# Editing a nanobody against the FAS1 domain of ig-h3

The target is a FAS1 domain of bovine transforming growth factor-beta-induced protein ig-h3.

Target sequence: SAKTLFELAADSDVSTAIDLFRQAGLSSHLSGNERLTLLAPMNSVFKDGTPPINARTKNLLLNHMIKDQLASKYLYHGQTLDTLGGRKLRVFVYRNSLCIENSCIAAHDKRGRYGTLFTMDRML

Starting nanobody, numbered sequentially along the chain: EVQLVESGGGVVQPGGSLRLSCAASGFIDSDYQGYWYRQAAGIERELIASIFGEGGTYYVDSVKGRFTISRDNSENTMYLQMNSLRAEDTGLYYCASLKIGDGPVLTLNFYWGQGTLVTVSS

In silico complex, binder last:
């Protein structure tokens, strides 16, 4: 696919997360040519509101961006993933779920030209 | 469908070694994820080792340095080399494989073997 992360998100239930990235000044990562994976919480995660935009929230959002274009089929138990925010995240494979830390993938990944979108069931 | 059969279990004294095999019937491609689990009496089945492709391996702390997971893709076989065995290693050893489904919902398809018994006793 030739789609950017922004374009992949248009067909996904992640509009609130995308808006947070835009408000935090991180939009260039979503339309760029970097090989990235976005861990985007689904809209229901934010049913009680969104966090305020500040340095802590910006760093949290950067920790939802992985320095590689991943696919779910290549994630394995115990694997560590490097984020733009500096946090290293660990993959856990359970019988019925594939999780990155305590946040589990809710829908099959969508792959674009340089990016991959994972829809997540909670904020990291 | 992938079907898995473990072999190589047996009775061994503490400090001894065993090599378990997990033969798969059916196609396994390069993105196959392999796992070894064990189950001691009265305990839930626990993950002990995993392998992805030719290089990604993971071990729980209790077996790290003593057990080695490996695979031979030409034979569709995964192995667990178990060295320096201890009484607490006694249990049923299961191999498993994981394939992620292709549909719009992320589906984890686990395939399990029947288990092979390892007994470590004096």
């Amino acid at each position: 696919s030739a789609k950017t992360l922004f374009e992949l998100a248009a067909d996904s239930d992640v509009s609130t997360a995308i808006d947070l990235f835009r408000q935090a000044g991180l939009s260039s990562h979503l339309s760029g040519n970097e090989r990235l994976t976005l861990l985007a919480p689904m809209n229901s995660v934010f049913k009680d509101g969104t966090p305020p935009i500040n340095a802590r929230t910006k760093n949290l959002l950067l920790n939802h961006m992985i320095k590689d274009q991943l696919a779910s089929k290549y994630l394995y138990h115990g694997q560590t993933l490097d984020t733009l925010g500096g946090r290293k995240l660990r993959v856990f494979v359970y019988r019925n779920s594939l999780c990155i830390e305590n946040s589990c993938i809710a829908a099959h990944d969508k792959r674009g030209r340089y990016g991959t979108l994972f829809t997540m069931d909670r904020m990291l | 469908e992938v079907q898995l059969v473990e072999s190589g279990g047996g009775v061994v004294q503490p400090g001894g070694s065993l090599r378990l095999s997990c033969a798969a019937s059916g196609f396994i491609d390069s993105d196959y994820q392999g796992y070894w689990y064990r189950q001691a009496a009265g305990i839930e089945r626990e993950l002990i080792a995993s392998i992805f492709g030719e290089g990604g391996t993971y071990y729980v702390d209790s077996v790290k340095g003593r057990f080695t997971i490996s695979r031979d893709n030409s034979e569709n076989t995964m192995y667990l080399q178990m060295n320096s065995l201890r009484a607490e290693d006694t249990g049923l050893y299961y191999c498993a494989s994981l394939k992620i489904g292709d549909g719009p919902v992320l589906t984890l398809n686990f395939y399990w073997g029947q288990g092979t018994l390892v007994t470590v006793s004096s």

All structures and binding outcomes here are computed predictions, not measurements.

## Mutant 1: Y35->L and P104->I

If Y35->L and P104->I go ahead, the starting design is predicted to remain the better binder, so it stays the current lead. In CDR1, Y35 rests against target H77, a contact the smaller leucine loses. In CDR3, I104 keeps a backbone hydrogen bond to target H108 and adds packing there. Elsewhere, some contacts appear, but binder D31 and Q33 lose their polar links to target K73, and binder G101 its bond to target H108.

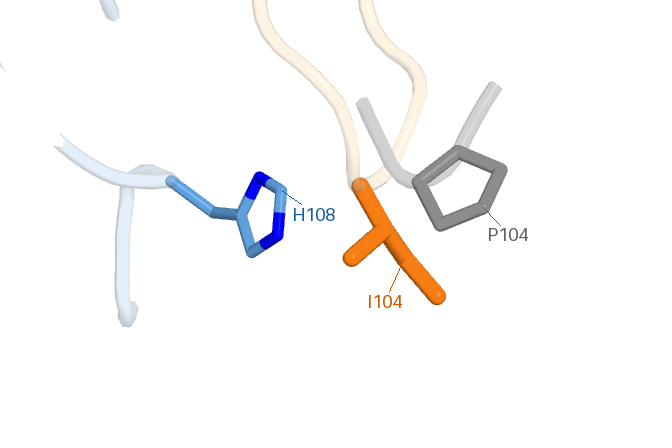
P104->I beside target H108, with the old side chain gray, the new one orange and target residues blue. In every panel, a dashed line is a polar contact in that particular model; the text counts only contacts that most of the models share.

## Mutant 2: Q33->D

After Q33->D, the binder is expected to bind far more loosely, and the edit is dropped. Q33, in CDR1, hydrogen-bonds to the backbone of target K73 and L75 and lies against Y76. The mutant has no reliable bound position. Aspartate is shorter and cannot donate hydrogen bonds, which may explain the loss.

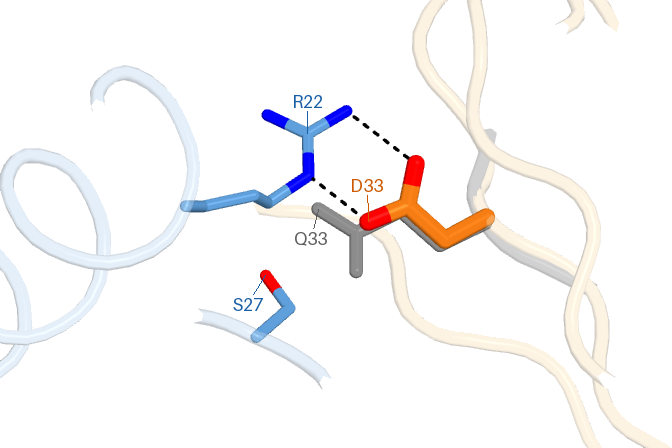
Q33->D with target R22 and S27, the old binder overlaid on the new pose.

## Mutant 3: L98->Y and I100->A

The variant with L98->Y and I100->A is predicted to be a much weaker binder than the current lead. In CDR3, binder L98 grazes target V93, and I100 leans on target K73. The mutant cannot be placed with confidence; crowding by tyrosine or lost packing from alanine could be responsible.

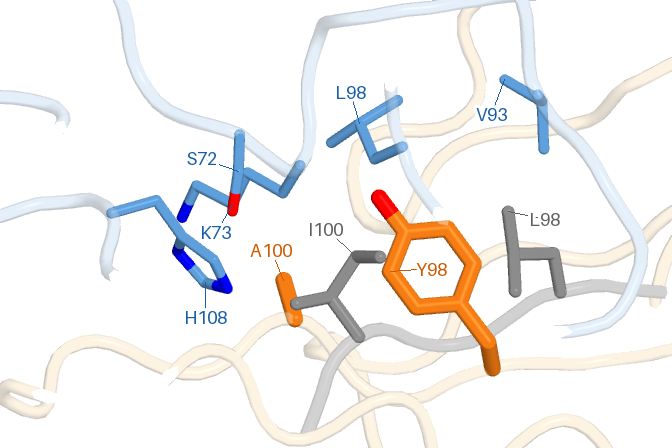
L98->Y and I100->A among target K73, V93, L98 and H108.

## Mutant 4: Q33->W and P104->Y

The binder bearing Q33->W and P104->Y is modelled to engage the target far less tightly than the current lead. Tryptophan probably cannot reproduce glutamine's bonds to the target backbone, while replacing proline may loosen CDR3 beside target H108. No dependable complex emerges to test either idea.

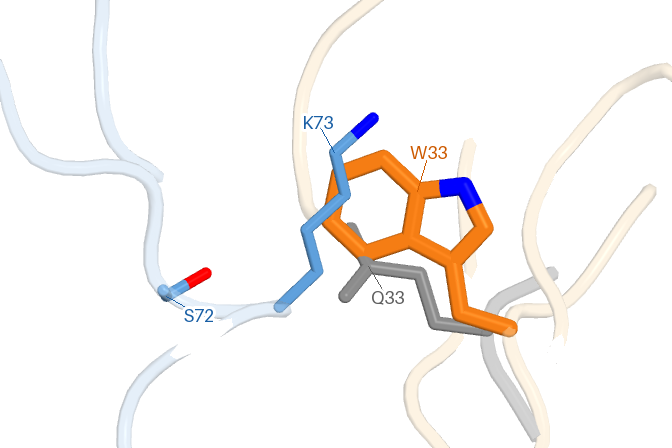
Q33->W with target S72 and K73, the two binders overlaid.

## Mutant 5: G56->W and Y58->H

Provided G56->W and Y58->H are present, the binder's predicted hold loosens sharply, so neither is kept. In CDR2, G56 brushes target Y76, while Y58 covers target H77 and G78. The new binding geometry is uncertain, but tryptophan may not fit, and histidine offers less packing surface.

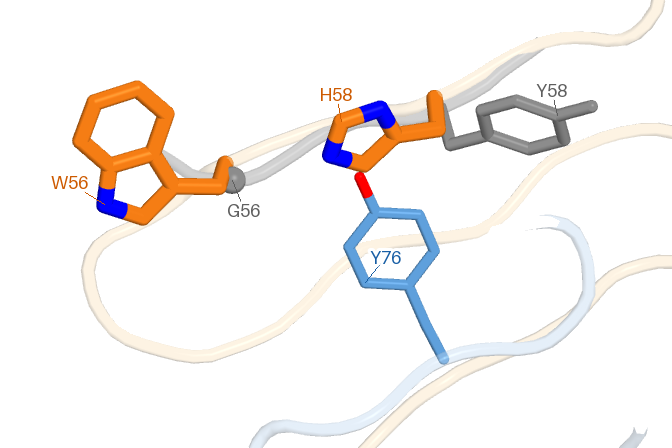
G56->W and Y58->H with target Y76, the two binders overlaid.

## Mutant 6: Q33->H

On this prediction, Q33->H would make binding much weaker, and the current lead stands. Histidine can donate a hydrogen bond, yet no convincing complex forms. Bonding to the backbone of target K73 and L75 therefore seems to need reach and flexibility as well as polarity.

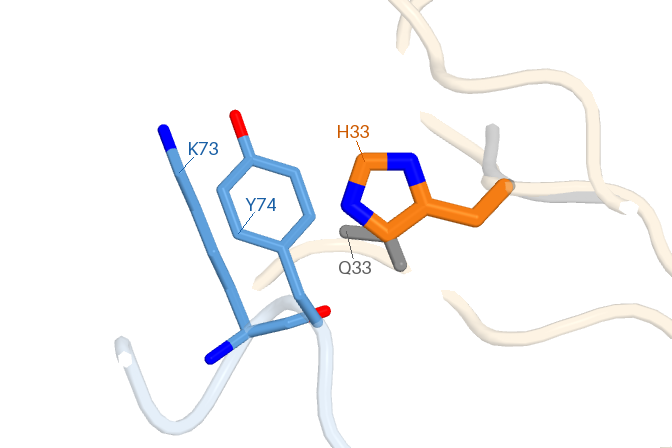
Q33->H with target K73 and Y74, the two binders overlaid.

## Mutant 7: G103->Q and L106->R

If G103->Q and L106->R go ahead, the current lead is predicted to be the better binder by far. In CDR3, G103 skims target H108, and L106 nestles against target L98, I105 and H108. The mutant's placement is unreliable. A charge on this largely hydrophobic patch is plausibly costly, though losing glycine's flexibility may also matter.

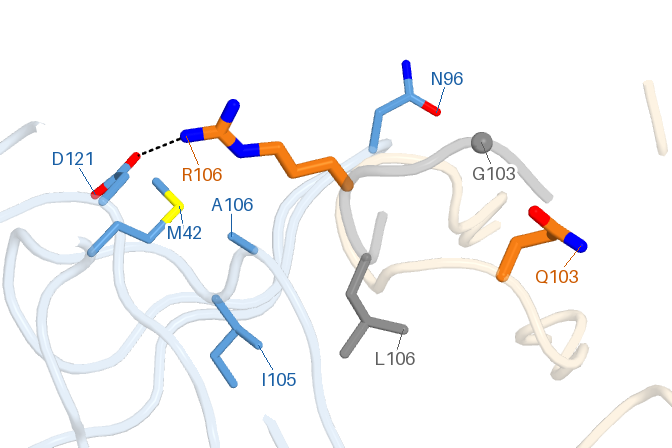
G103->Q and L106->R with target N96, I105 and D121, the two binders overlaid.

## Mutant 8: L108->T and F110->E

After L108->T and F110->E, the binder is expected to bind much more loosely, and both are discarded. In CDR3, binder L108 meets target S97, and F110 lies against target V93 and R95. Glutamate might seem a partner for that arginine, but no trustworthy complex results, suggesting that nonpolar packing matters more here.

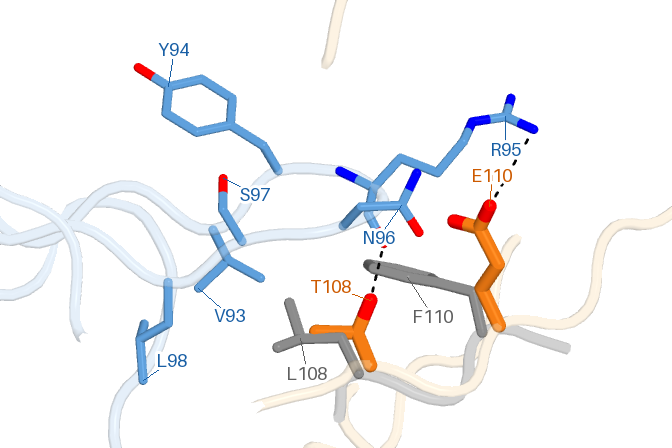
L108->T and F110->E beside target V93 through L98.

## Mutant 9: Q33->N and F110->W

The variant with Q33->N and F110->W is a far weaker predicted binder than the current lead. Asparagine keeps glutamine's amide but may fall short of the target backbone, while tryptophan enlarges the ring facing target V93 and R95. The new contacts are uncertain, and this mutant alone cannot separate the edits.

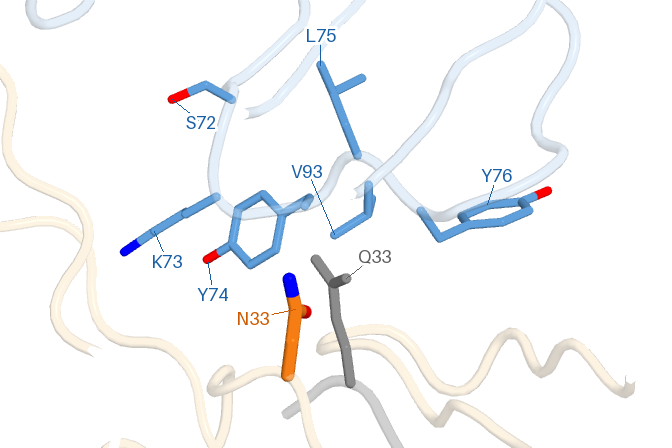
Q33->N near target S72 through Y76, and V93.

## Mutant 10: Q33->M and L106->Q

The binder bearing Q33->M and L106->Q is computed to engage the target much less tightly than the current lead, with no well-defined fit. Methionine removes the donor that bonds to the target backbone, and glutamine puts a polar group where leucine meets target L98 and I105. Either mismatch could contribute.

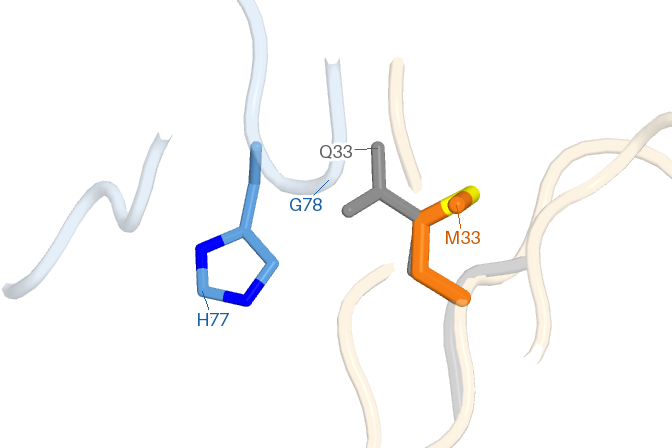
Q33->M with target H77 and G78, the two binders overlaid.

## Mutant 11: I100->R and P104->D

With I100->R and P104->D present, the binder's modelled hold loosens greatly, and neither is retained. Its position on the target is unresolved. Arginine may repel target K73, which isoleucine packs against, and aspartate may unsettle the backbone pairing with target H108.

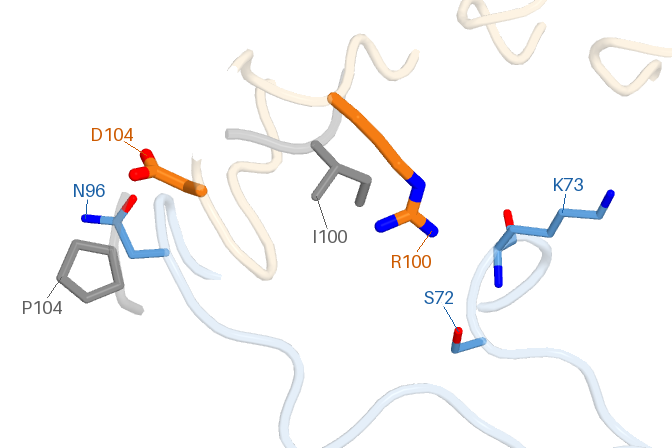
I100->R and P104->D with target S72, K73 and N96, the two binders overlaid.

## Mutant 12: G53->N and F110->W

On this prediction, G53->N and F110->W would make binding stronger, and this mutant becomes the current lead. Position 53, in CDR2, has no lasting target contact before or after. W110 keeps the packing against target V93 and R95 and adds a hydrogen bond to the R95 backbone. Tryptophan's ring NH offers a donor that phenylalanine lacks.

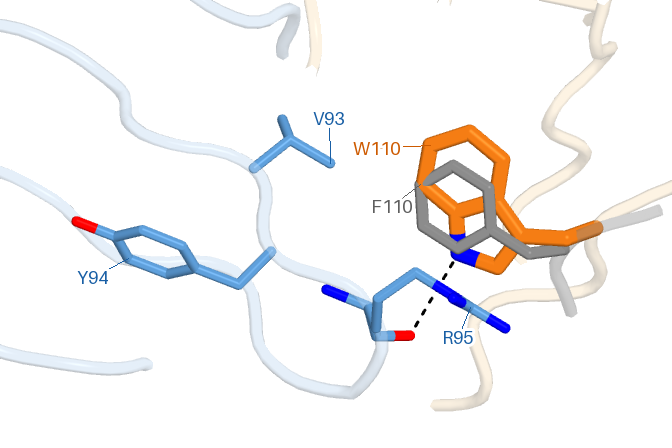
F110->W beside target V93, Y94 and R95.

## Mutant 13: K99->R

If K99->R goes ahead, the current lead is predicted to be roughly matched, and it stays in place. Neither side chain at this CDR3 position steadily touches the target. Binder Y35 and S50 gain hydrogen bonds to the backbone of target H77, while binder L106 loses contact with target H108, with little net effect.

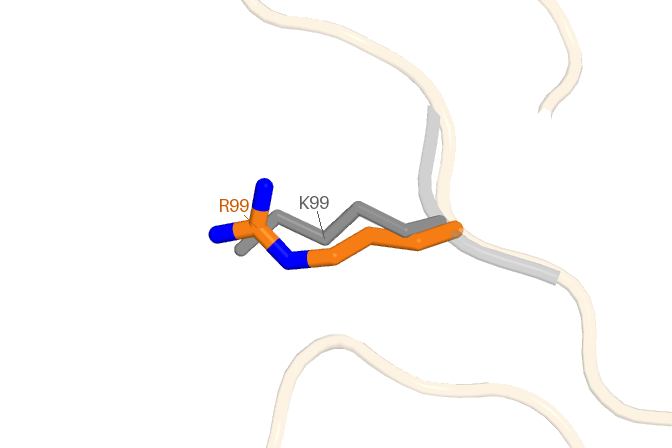
K99->R, with no target residue close enough to draw.

## Mutant 14: Q33->R and F52->Y

After Q33->R and F52->Y, the binder is expected to bind more loosely, so both are dropped. R33, a long, flexible donor, bonds to the backbone of target K73 and L75 but gives up packing against Y76. In CDR2, Y52 keeps phenylalanine's contact with target Y76 but loses Y74. Among other shifts, binder D31 loses its salt bridge to target K73, and binder Y35 leaves target H77.

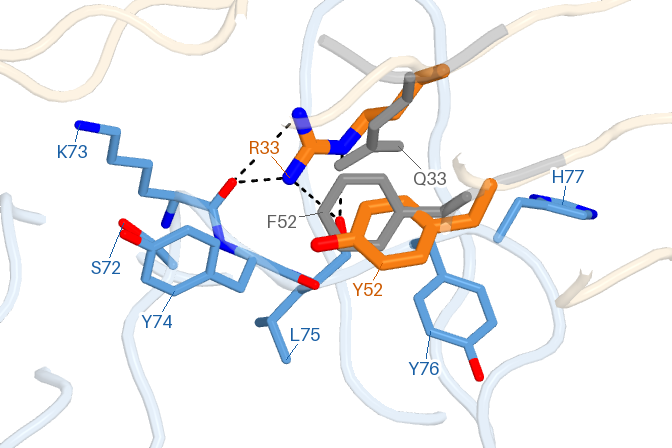
Q33->R and F52->Y beside target S72 through H77.

## Mutant 15: L98->F and L106->T

The variant with L98->F and L106->T is predicted to be a much weaker binder than the current lead, and finds no credible binding position. Phenylalanine may crowd the space near target V93, while the short, polar threonine may cover target I105 and H108 poorly.

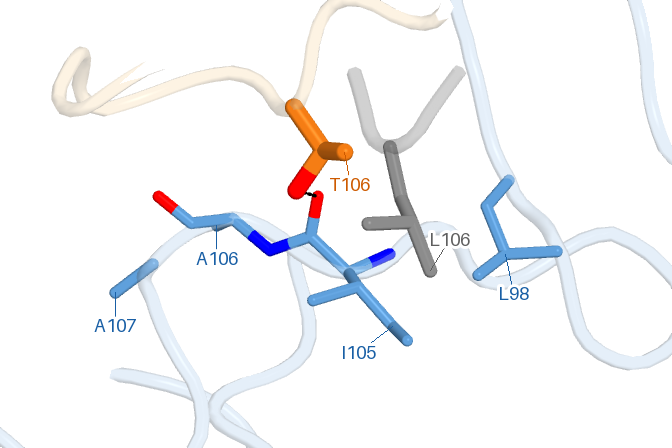
L106->T with target L98, I105, A106 and A107, the two binders overlaid.

## Mutant 16: N53->G

The binder bearing N53->G is modelled to engage the target slightly more tightly than the current lead, and replaces it. Neither residue holds a target contact, so the contacts do not explain the gain. This reversion leaves F110->W as the only change from the start, which credits tryptophan with the improvement in mutant 12 and implicates Q33->N in mutant 9.

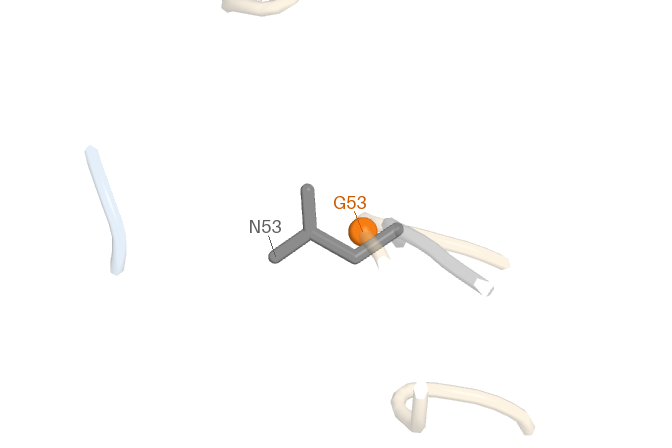
N53->G, with no target residue close enough to draw.

## Mutant 17: D31->E and K99->R

Provided D31->E and K99->R are present, the predicted hold tightens slightly, and both enter the current lead. In CDR1, E31 keeps the salt bridge to target K73, packs against that lysine and adds a hydrogen bond to target Y74. R99 still makes no stable contact. Since K99->R alone is about neutral in a nearly identical binder, glutamate's extra reach is the likelier cause.

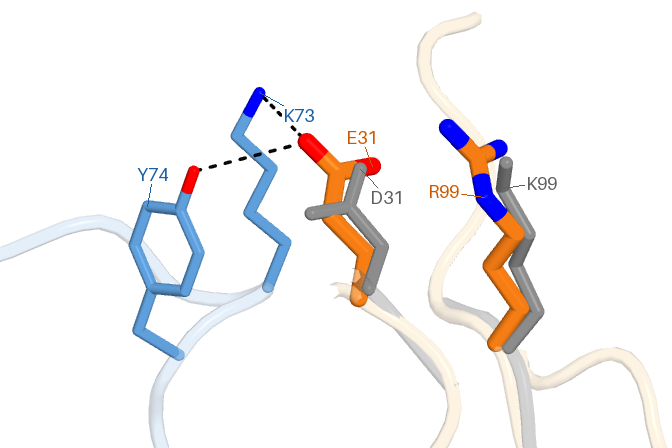
D31->E and K99->R with target K73 and Y74.

## Mutant 18: I100->E and L106->Q

On this prediction, I100->E and L106->Q would make binding far weaker, and neither is adopted. Glutamate could in principle pair with target K73, but no reliable complex forms. Losing nonpolar packing there, or against target I105 and H108, probably outweighs any attraction.

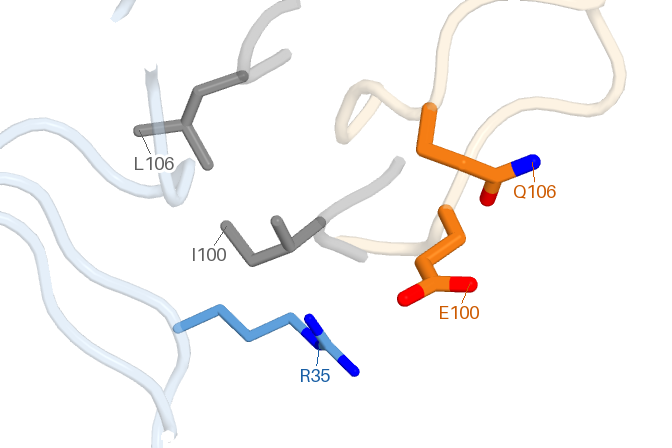
I100->E and L106->Q with target R35, the two binders overlaid.

## The final design

The best design is mutant 17, which carries D31->E, K99->R and F110->W. It is predicted to bind far better than the start, with a confidently modelled interface.

Final sequence: EVQLVESGGGVVQPGGSLRLSCAASGFIDSEYQGYWYRQAAGIERELIASIFGEGGTYYVDSVKGRFTISRDNSENTMYLQMNSLRAEDTGLYYCASLRIGDGPVLTLNWYWGQGTLVTVSS

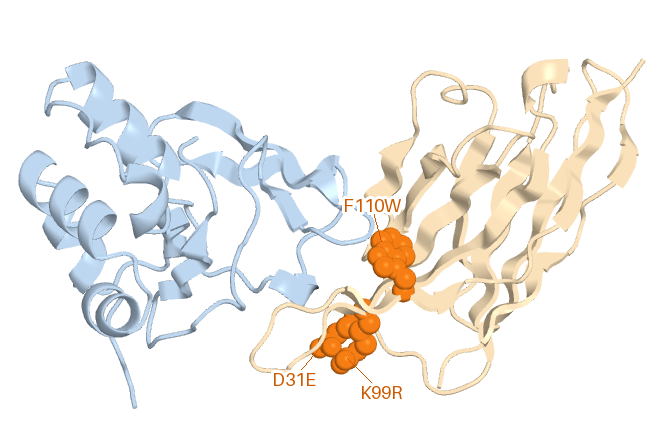
The final complex, with the target pale blue, the binder pale orange and side chains that differ from the start as orange spheres.

## What this target wants from a binder

Along target K73 to G78, the predictions favor an acid at binder position 31, probably glutamate, and glutamine at 33 to bond to the target backbone. Binder Y35, L47, F52, Y58 and I100 supply aromatic and aliphatic packing around them.

At target V93 and R95, they favor tryptophan at binder position 110, which both packs and donates a hydrogen bond, with framework W112 also against R95. Leucines at binder positions 106 and 108 cover target I105, H108 and S97, while the backbone of binder G101 bonds to target H108.

The predictions argue against replacing binder Q33, even with similar residues. They also disfavor polar or charged side chains at binder positions 100, 106 and 108, an acid at 110, added bulk at 56 or 98, and replacing P104, although those warnings all rest on paired edits.